# Edits to a minibinder for DNA N-6-adenine-methyltransferase

Target, DNA N-6-adenine-methyltransferase: MTENEQKDSWRTPPALFKPLRRKYRFRYDMAASDANHLLPRYFTAEHSALDADWSELKGWKWCNPPYSDPLPWVECAAHGRRTVMLLNQDTSTKWAKLARKTANLIILLDWRIRFIHAVTGEVGPSNNKCQQLIIFDEAPPIGSAQIEIMSEGELREYLNR

Starting binder: MTKKEKAVAALEKAIAVVNREMKKAKKIYAETGDPAVKEIIKELRKADRRLGVAKMIIANSLN

In silico complex, binder last:
Amino acid sequence: MTENEQKDSWRTPPALFKPLRRKYRFRYDMAASDANHLLPRYFTAEHSALDADWSELKGWKWCNPPYSDPLPWVECAAHGRRTVMLLNQDTSTKWAKLARKTANLIILLDWRIRFIHAVTGEVGPSNNKCQQLIIFDEAPPIGSAQIEIMSEGELREYLNR
Amino acid sequence: MTKKEKAVAALEKAIAVVNREMKKAKKIYAETGDPAVKEIIKELRKADRRLGVAKMIIANSLN
């Protein structure tokens, strides 16, 4: 499945997205498509967020980018701030090292997200990796990001604070 | 000035140059619609982003 087919077909499950949206009040979906977007303001492959200045976008950004090349997405979030990004867990890559130096909080999810088919609503297959949430707050971190491991229940409780 | 302060100042100067050139390129693109100028604007935005990240990392980690 190509990255474009993934963005057209698969959606972050509502059980994960809704509590995140409630806490952060996202205004932009940074990596979406006309067929599959979670917010009324969104960017697409044809109108890419990678060509925009994220710091000029007021409000918080939701970003579930293509994961074949996360580095430019992490660079944009690190510079522009006010972003929650969903990526596979990784520690050794250039983008993961950059995220640790520039994000405020990295939440390692202790379960594998099953994405939802955007058209049928069917729950997709189990992922072969666990995901993480990377939070870039308005102010950059002092030192490096805080790292937490959370169960689904712990995440729900954290997001309800 | 400390080494950190000198590095941040140098990066601020580089960012200022990039932003000045980007403003010029945007004006040219608005007047001409030249796709080559649009590509230059994209490259200047990448430079601005990367310099800004470098400045942030130095400012937060050399203390």

Every structure here was computed, and every binding outcome was inferred from those structures rather than measured.

(1) The first mutant had glycine in place of Lys42 and tryptophan in place of Arg45. In its parent, the starting binder, Lys42 formed a salt bridge with target Asp51, whose backbone was hydrogen-bonded to Arg45. The edits were predicted to render the binder far less potent. No reliable pose emerged, perhaps because both links were disturbed and glycine tends to destabilize helices.

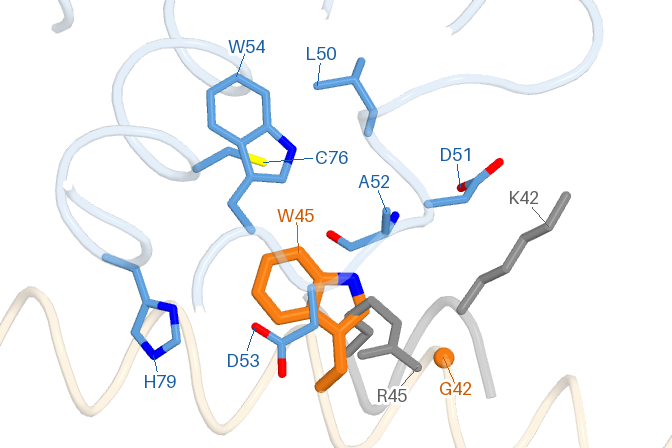
Tryptophan in place of Arg45 and glycine in place of Lys42 (old side chains gray, new orange), with target residues including Asp51 and Asp53 (blue). The close-ups each come from a single predicted structure, whose polar contacts are dashed; the discussion ignores those that don't recur across predictions.

(2) Arginine stood in place of Lys42, alanine in place of Arg45, and valine in place of both Arg49 and Met56. Arg49 had paired with target Glu75 and lain against Cys76 and His79; Met56 had touched target Ala78, Thr102 and Pro140. Predicted affinity was greatly diminished. The binder's placement was uncertain, and no single edit could be blamed.

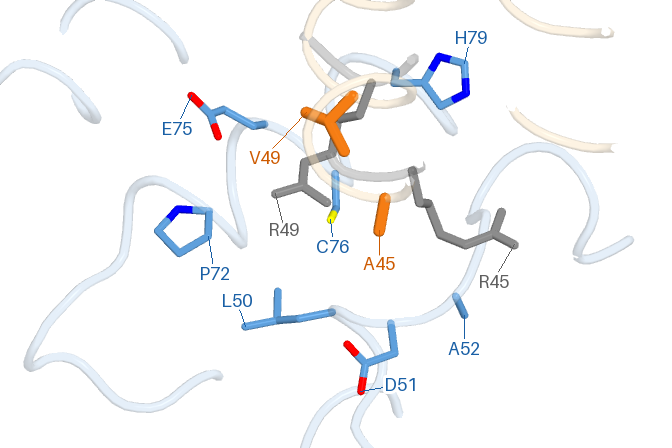
Valine in place of Arg49 and alanine in place of Arg45, with target Asp51, Glu75 and His79.

(3) Tyrosine in place of Lys42 and glutamine in place of Arg49 changed the partners of target Asp51 and Glu75. The swap was expected to leave a much weaker binder. Tyr42 still met target Asp51, and Gln49 met target Cys76 and His79, but both salt bridges were gone. New polar contacts elsewhere apparently did not compensate.

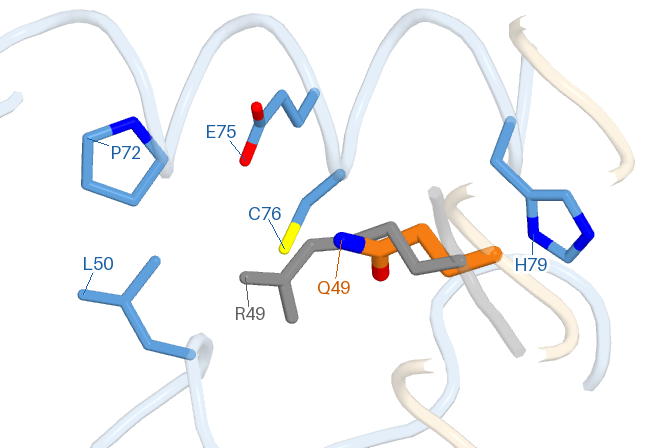
Glutamine in place of Arg49, with target Glu75, Cys76 and His79.

(4) Isoleucine went in place of both Arg45 and Arg49, which had contacted the target around Asp51 and Glu75, respectively. With these edits, computed affinity fell sharply. No dependable pose was found; short, nonpolar side chains were probably poor substitutes for two arginines on this acidic surface.

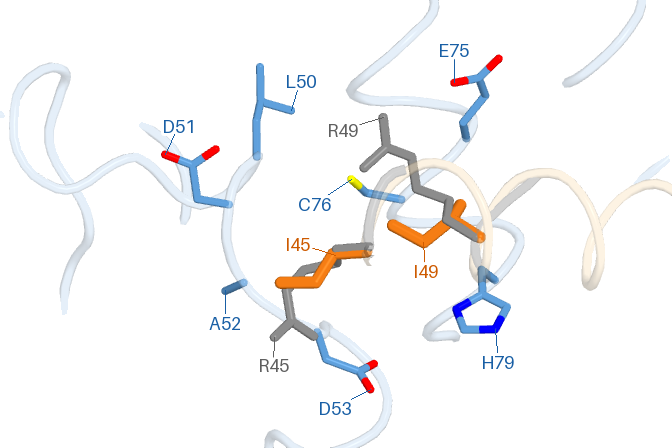
Isoleucine in place of Arg45 and Arg49, overlaid on the parent's pose, with target Asp51, Asp53 and Glu75.

(5) This mutant carried isoleucine in place of Val53, which had touched target Ala78 and His79, and tyrosine in place of Asn60, which had hydrogen-bonded to the backbone of target Pro141. Modelled engagement intensified, and it became the parent. Ile53 additionally reached target Glu75, while Tyr60 lay against target Pro140 and Ile142 and made a backbone hydrogen bond with Gly143. Broader nonpolar packing plausibly outweighed the loss of the binder's Arg49 salt bridge.

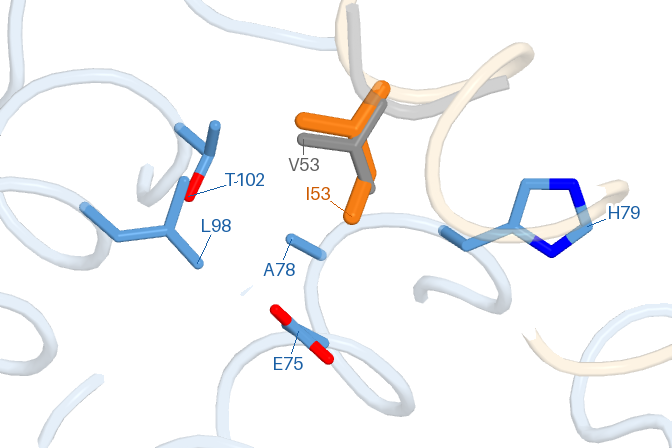
Isoleucine in place of Val53, with target Glu75, Ala78 and His79.

(6) The edits were glycine in place of Arg45, tyrosine in place of Arg49, leucine in place of Tyr60 and isoleucine in place of Leu62. The old residues had touched target Asp51, Glu75, Pro140 and Gly143, respectively. Together the edits rendered the binder far less potent in the prediction. Without a trustworthy pose, their effects could not be traced.

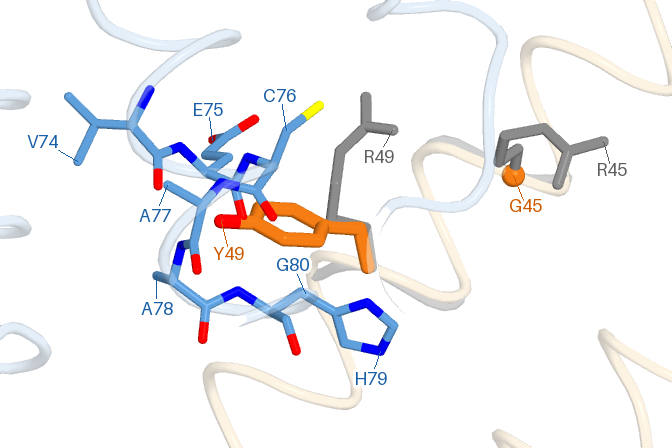
Tyrosine in place of Arg49 and glycine in place of Arg45, overlaid on the parent's pose, with target Glu75, Cys76 and His79.

(7) Histidine went in place of both Lys42, the partner of target Asp51, and Gly52, which had grazed target His79. Predicted affinity was diminished. His52 settled against target His79 and binder Arg49 regained its salt bridge, but His42 hardly reached target Asp51. Losing both packing and charge pairing there probably cost more than was gained.

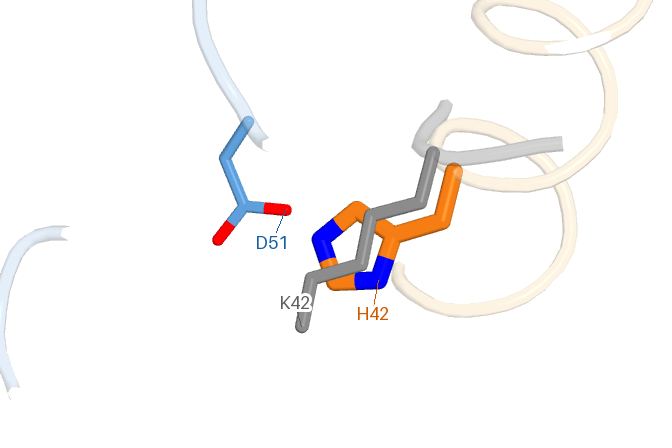
Histidine in place of Lys42, with target Asp51.

(8) Lysine stood in place of Arg49, which had lain across target Glu75, Cys76 and His79, and asparagine in place of Leu62, which had touched target Gly143. The swap left a much weaker predicted binder. Lys49 kept those neighbours, but Asn62 only brushed the target, and binder Lys42 lost target Asp51. Charge alone may not have sufficed at position 49, though the loop edit could also have been responsible.

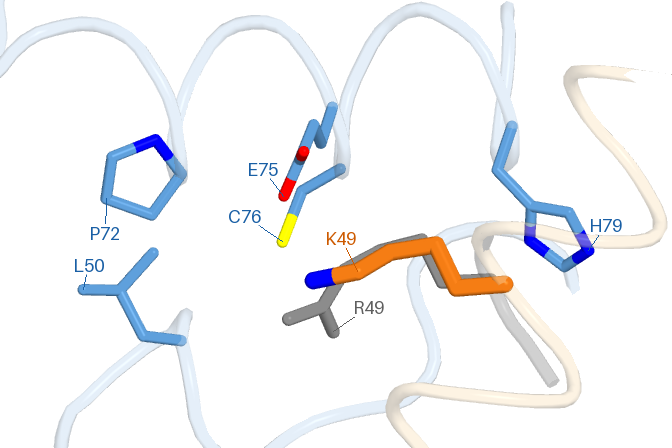
Lysine in place of Arg49, with target Glu75, Cys76 and His79.

(9) Serine in place of Met56 and leucine in place of Tyr60 altered two residues that had together covered target Arg81, Pro140 and Ile142. With them introduced, computed affinity fell steeply. Ser56 scarcely met target Pro140; Leu60 kept that contact and the backbone hydrogen bond but lost target Ile142. The smaller side chains presumably buried too little of this loop.

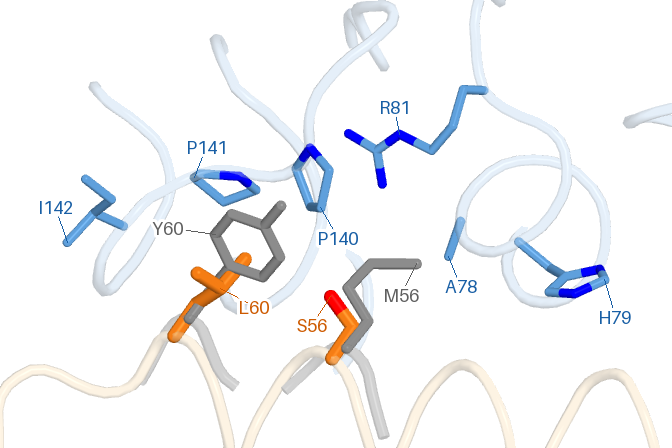
Serine in place of Met56 and leucine in place of Tyr60, with target Arg81, Pro140 and Ile142.

(10) This mutant had histidine in place of Asn19, alanine in place of Lys27, and glutamate in place of both Ala36 and Arg50. Only Arg50 had held a steady contact, a salt bridge with target Glu75. Modelled engagement faded. None of the new residues consistently touched the target, and the added negative charge may have been repelled by the acidic site.

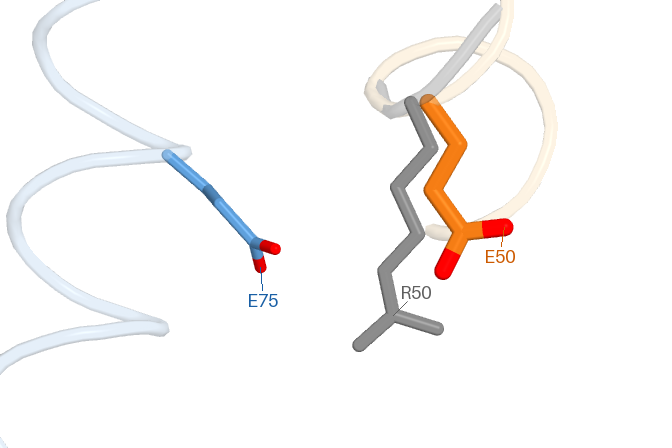
Glutamate in place of Arg50, with target Glu75.

(11) Lysine went in place of Arg45, which had contacted target Asp51 and Ala52, and valine in place of Met56, which had spanned target Arg81 and Pro140. The pair was predicted to render the binder far less potent. No clear pose resulted. Valine's short reach and modest helix propensity offered one explanation, but neither edit was tested alone.

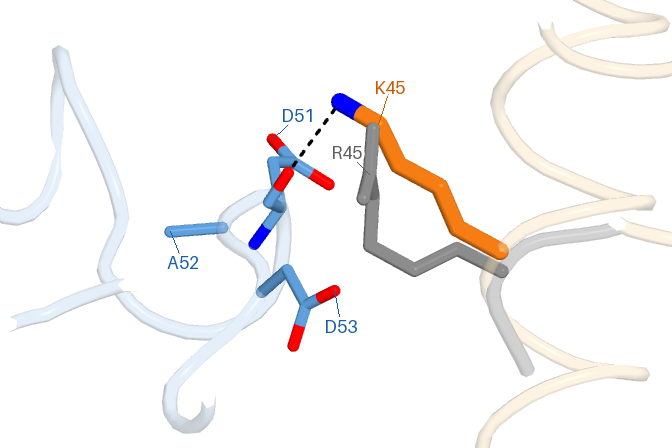
Lysine in place of Arg45, with target Asp51, Ala52 and Asp53.

(12) The edits were tyrosine in place of Leu11, serine in place of Asp34, alanine in place of Arg45 and leucine in place of Asp48. The first two positions had no steady target contact; Arg45 had bonded to the backbone of target Asp51, and Asp48 had sat near target Asp53. Predicted affinity improved, making this the parent. In a shifted pose, Ala45 touched target Asp51 and Leu48 rested on target Asp53. Binder Arg49 regained its salt bridge and hydrogen-bonded to the backbone of target Leu50, while Ile53 reached target Leu98. Relief of repulsion between the aspartates may have helped offset losses such as the binder's Lys42 salt bridge.

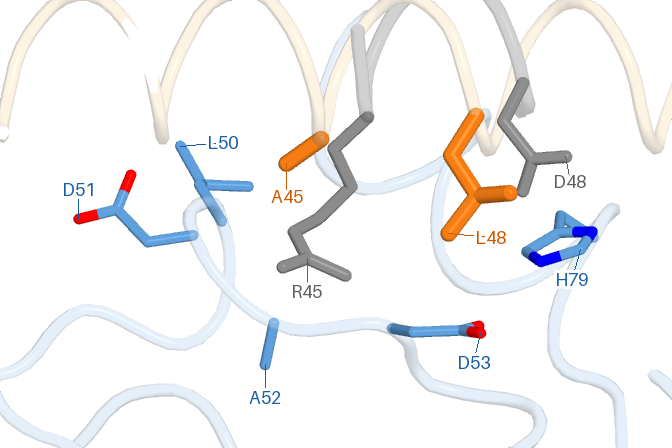
Alanine in place of Arg45 and leucine in place of Asp48, with target Asp51 and Asp53.

(13) Asparagine stood in place of Met22, which had grazed target Asp53, and valine in place of Arg49, which had linked target Leu50, Pro72, Glu75, Cys76 and His79. The swap was expected to leave a much weaker binder. The pose moved, Asn22 made no lasting contact, and Val49 kept only packing against target Glu75 and His79. The missing reach and polar bonds of arginine were the likely cause.

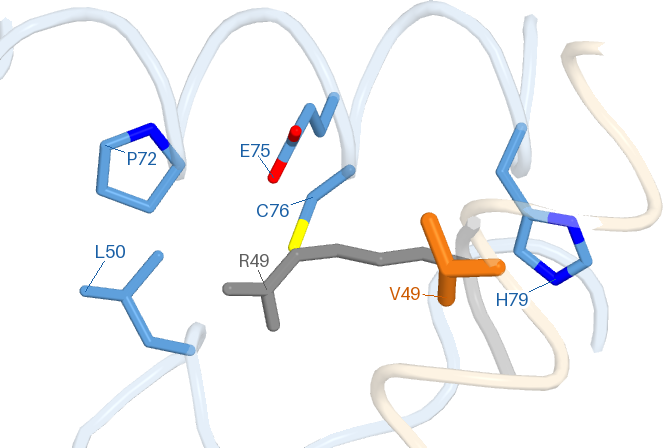
Valine in place of Arg49, with target Leu50, Glu75 and His79.

(14) Lysine went in place of Leu48, which had rested on target Asp53, and asparagine in place of Tyr60, which had covered target Pro140. With these edits, computed affinity fell sharply. Lys48 formed a salt bridge with target Asp53 and Asn60 still met target Pro140, but the pose shifted and binder Arg49 lost its bond to target Leu50. The new ion pair apparently could not repay the disturbed fit and lost aromatic ring.

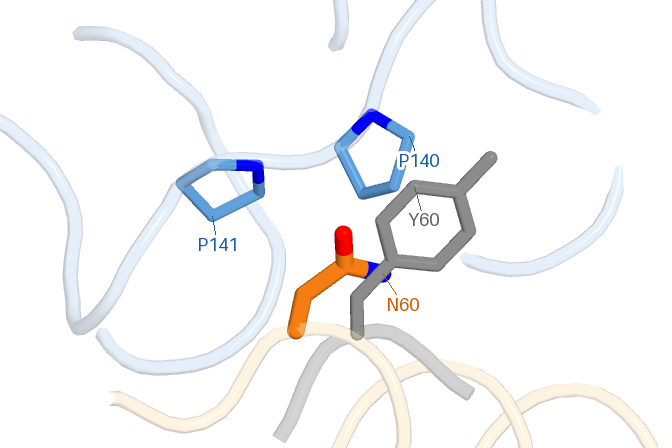
Asparagine in place of Tyr60, with target Pro140 and Pro141.

(15) This mutant carried phenylalanine in place of Met22, at the edge of target Asp53, and valine in place of Arg50, a salt-bridge partner of target Glu75. Modelled engagement intensified, and it became the parent. Phe22 lay against target Ala52 and Asp53, binder Lys23 paired with target Glu56, and binder Asn63 made a backbone hydrogen bond with target Gly143. Val50 only skimmed target Glu75, suggesting that its predecessor's bridge was dispensable alongside these gains.

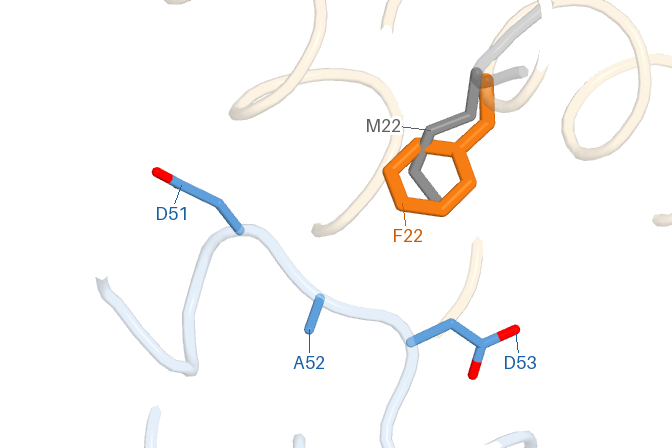
Phenylalanine in place of Met22, with target Ala52 and Asp53.

(16) Aspartate in place of Lys23 and valine in place of Leu48 changed the partners of target Glu56 and Asp53. They were predicted to render the binder far less potent. Val48 touched target Asp53 and His79, but Asp23 found no partner, and distant binder Leu62 lost its packing. Charge reversal near target Glu56 probably contributed.

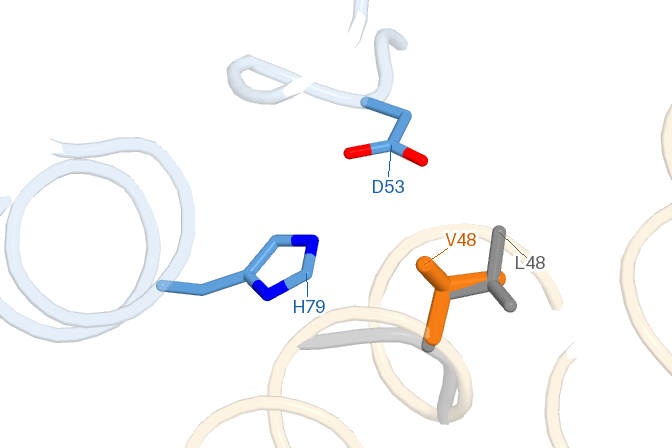
Valine in place of Leu48, with target Asp53 and His79.

The best design was mutant 15, which combined the edits of mutants 5, 12 and 15 and was predicted to bind far better than the start.

Final binder: MTKKEKAVAAYEKAIAVVNREFKKAKKIYAETGSPAVKEIIKELAKALRVLGIAKMIIAYSLN

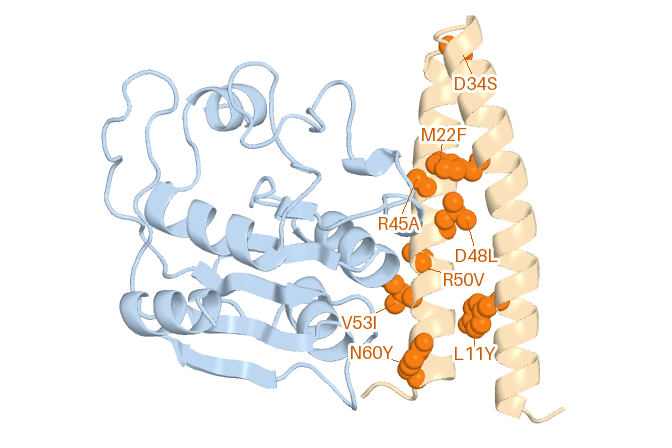
The final complex, with the target pale blue, the binder pale orange, and side chains differing from the start as orange spheres.

The predictions favored an interface centred on binder Arg49, linking target Glu75 and the Leu50 backbone. Every mutant replacing it fared far worse, although each carried other edits. Around it, they favored substantial nonpolar side chains: Phe22 and Leu48 against target Asp53, Ile53 against target Ala78, His79 and Leu98, and Met56, Tyr60 and Leu62 around target Pro140. Lysines suited binder positions 23 and 42, facing target Glu56 and Asp51, whereas Arg45 and Arg50 could give way to small nonpolar residues in suitable combinations. The predictions disfavored designs with acidic residues at binder positions 23, 48 or 50, or smaller side chains at 56 and 60.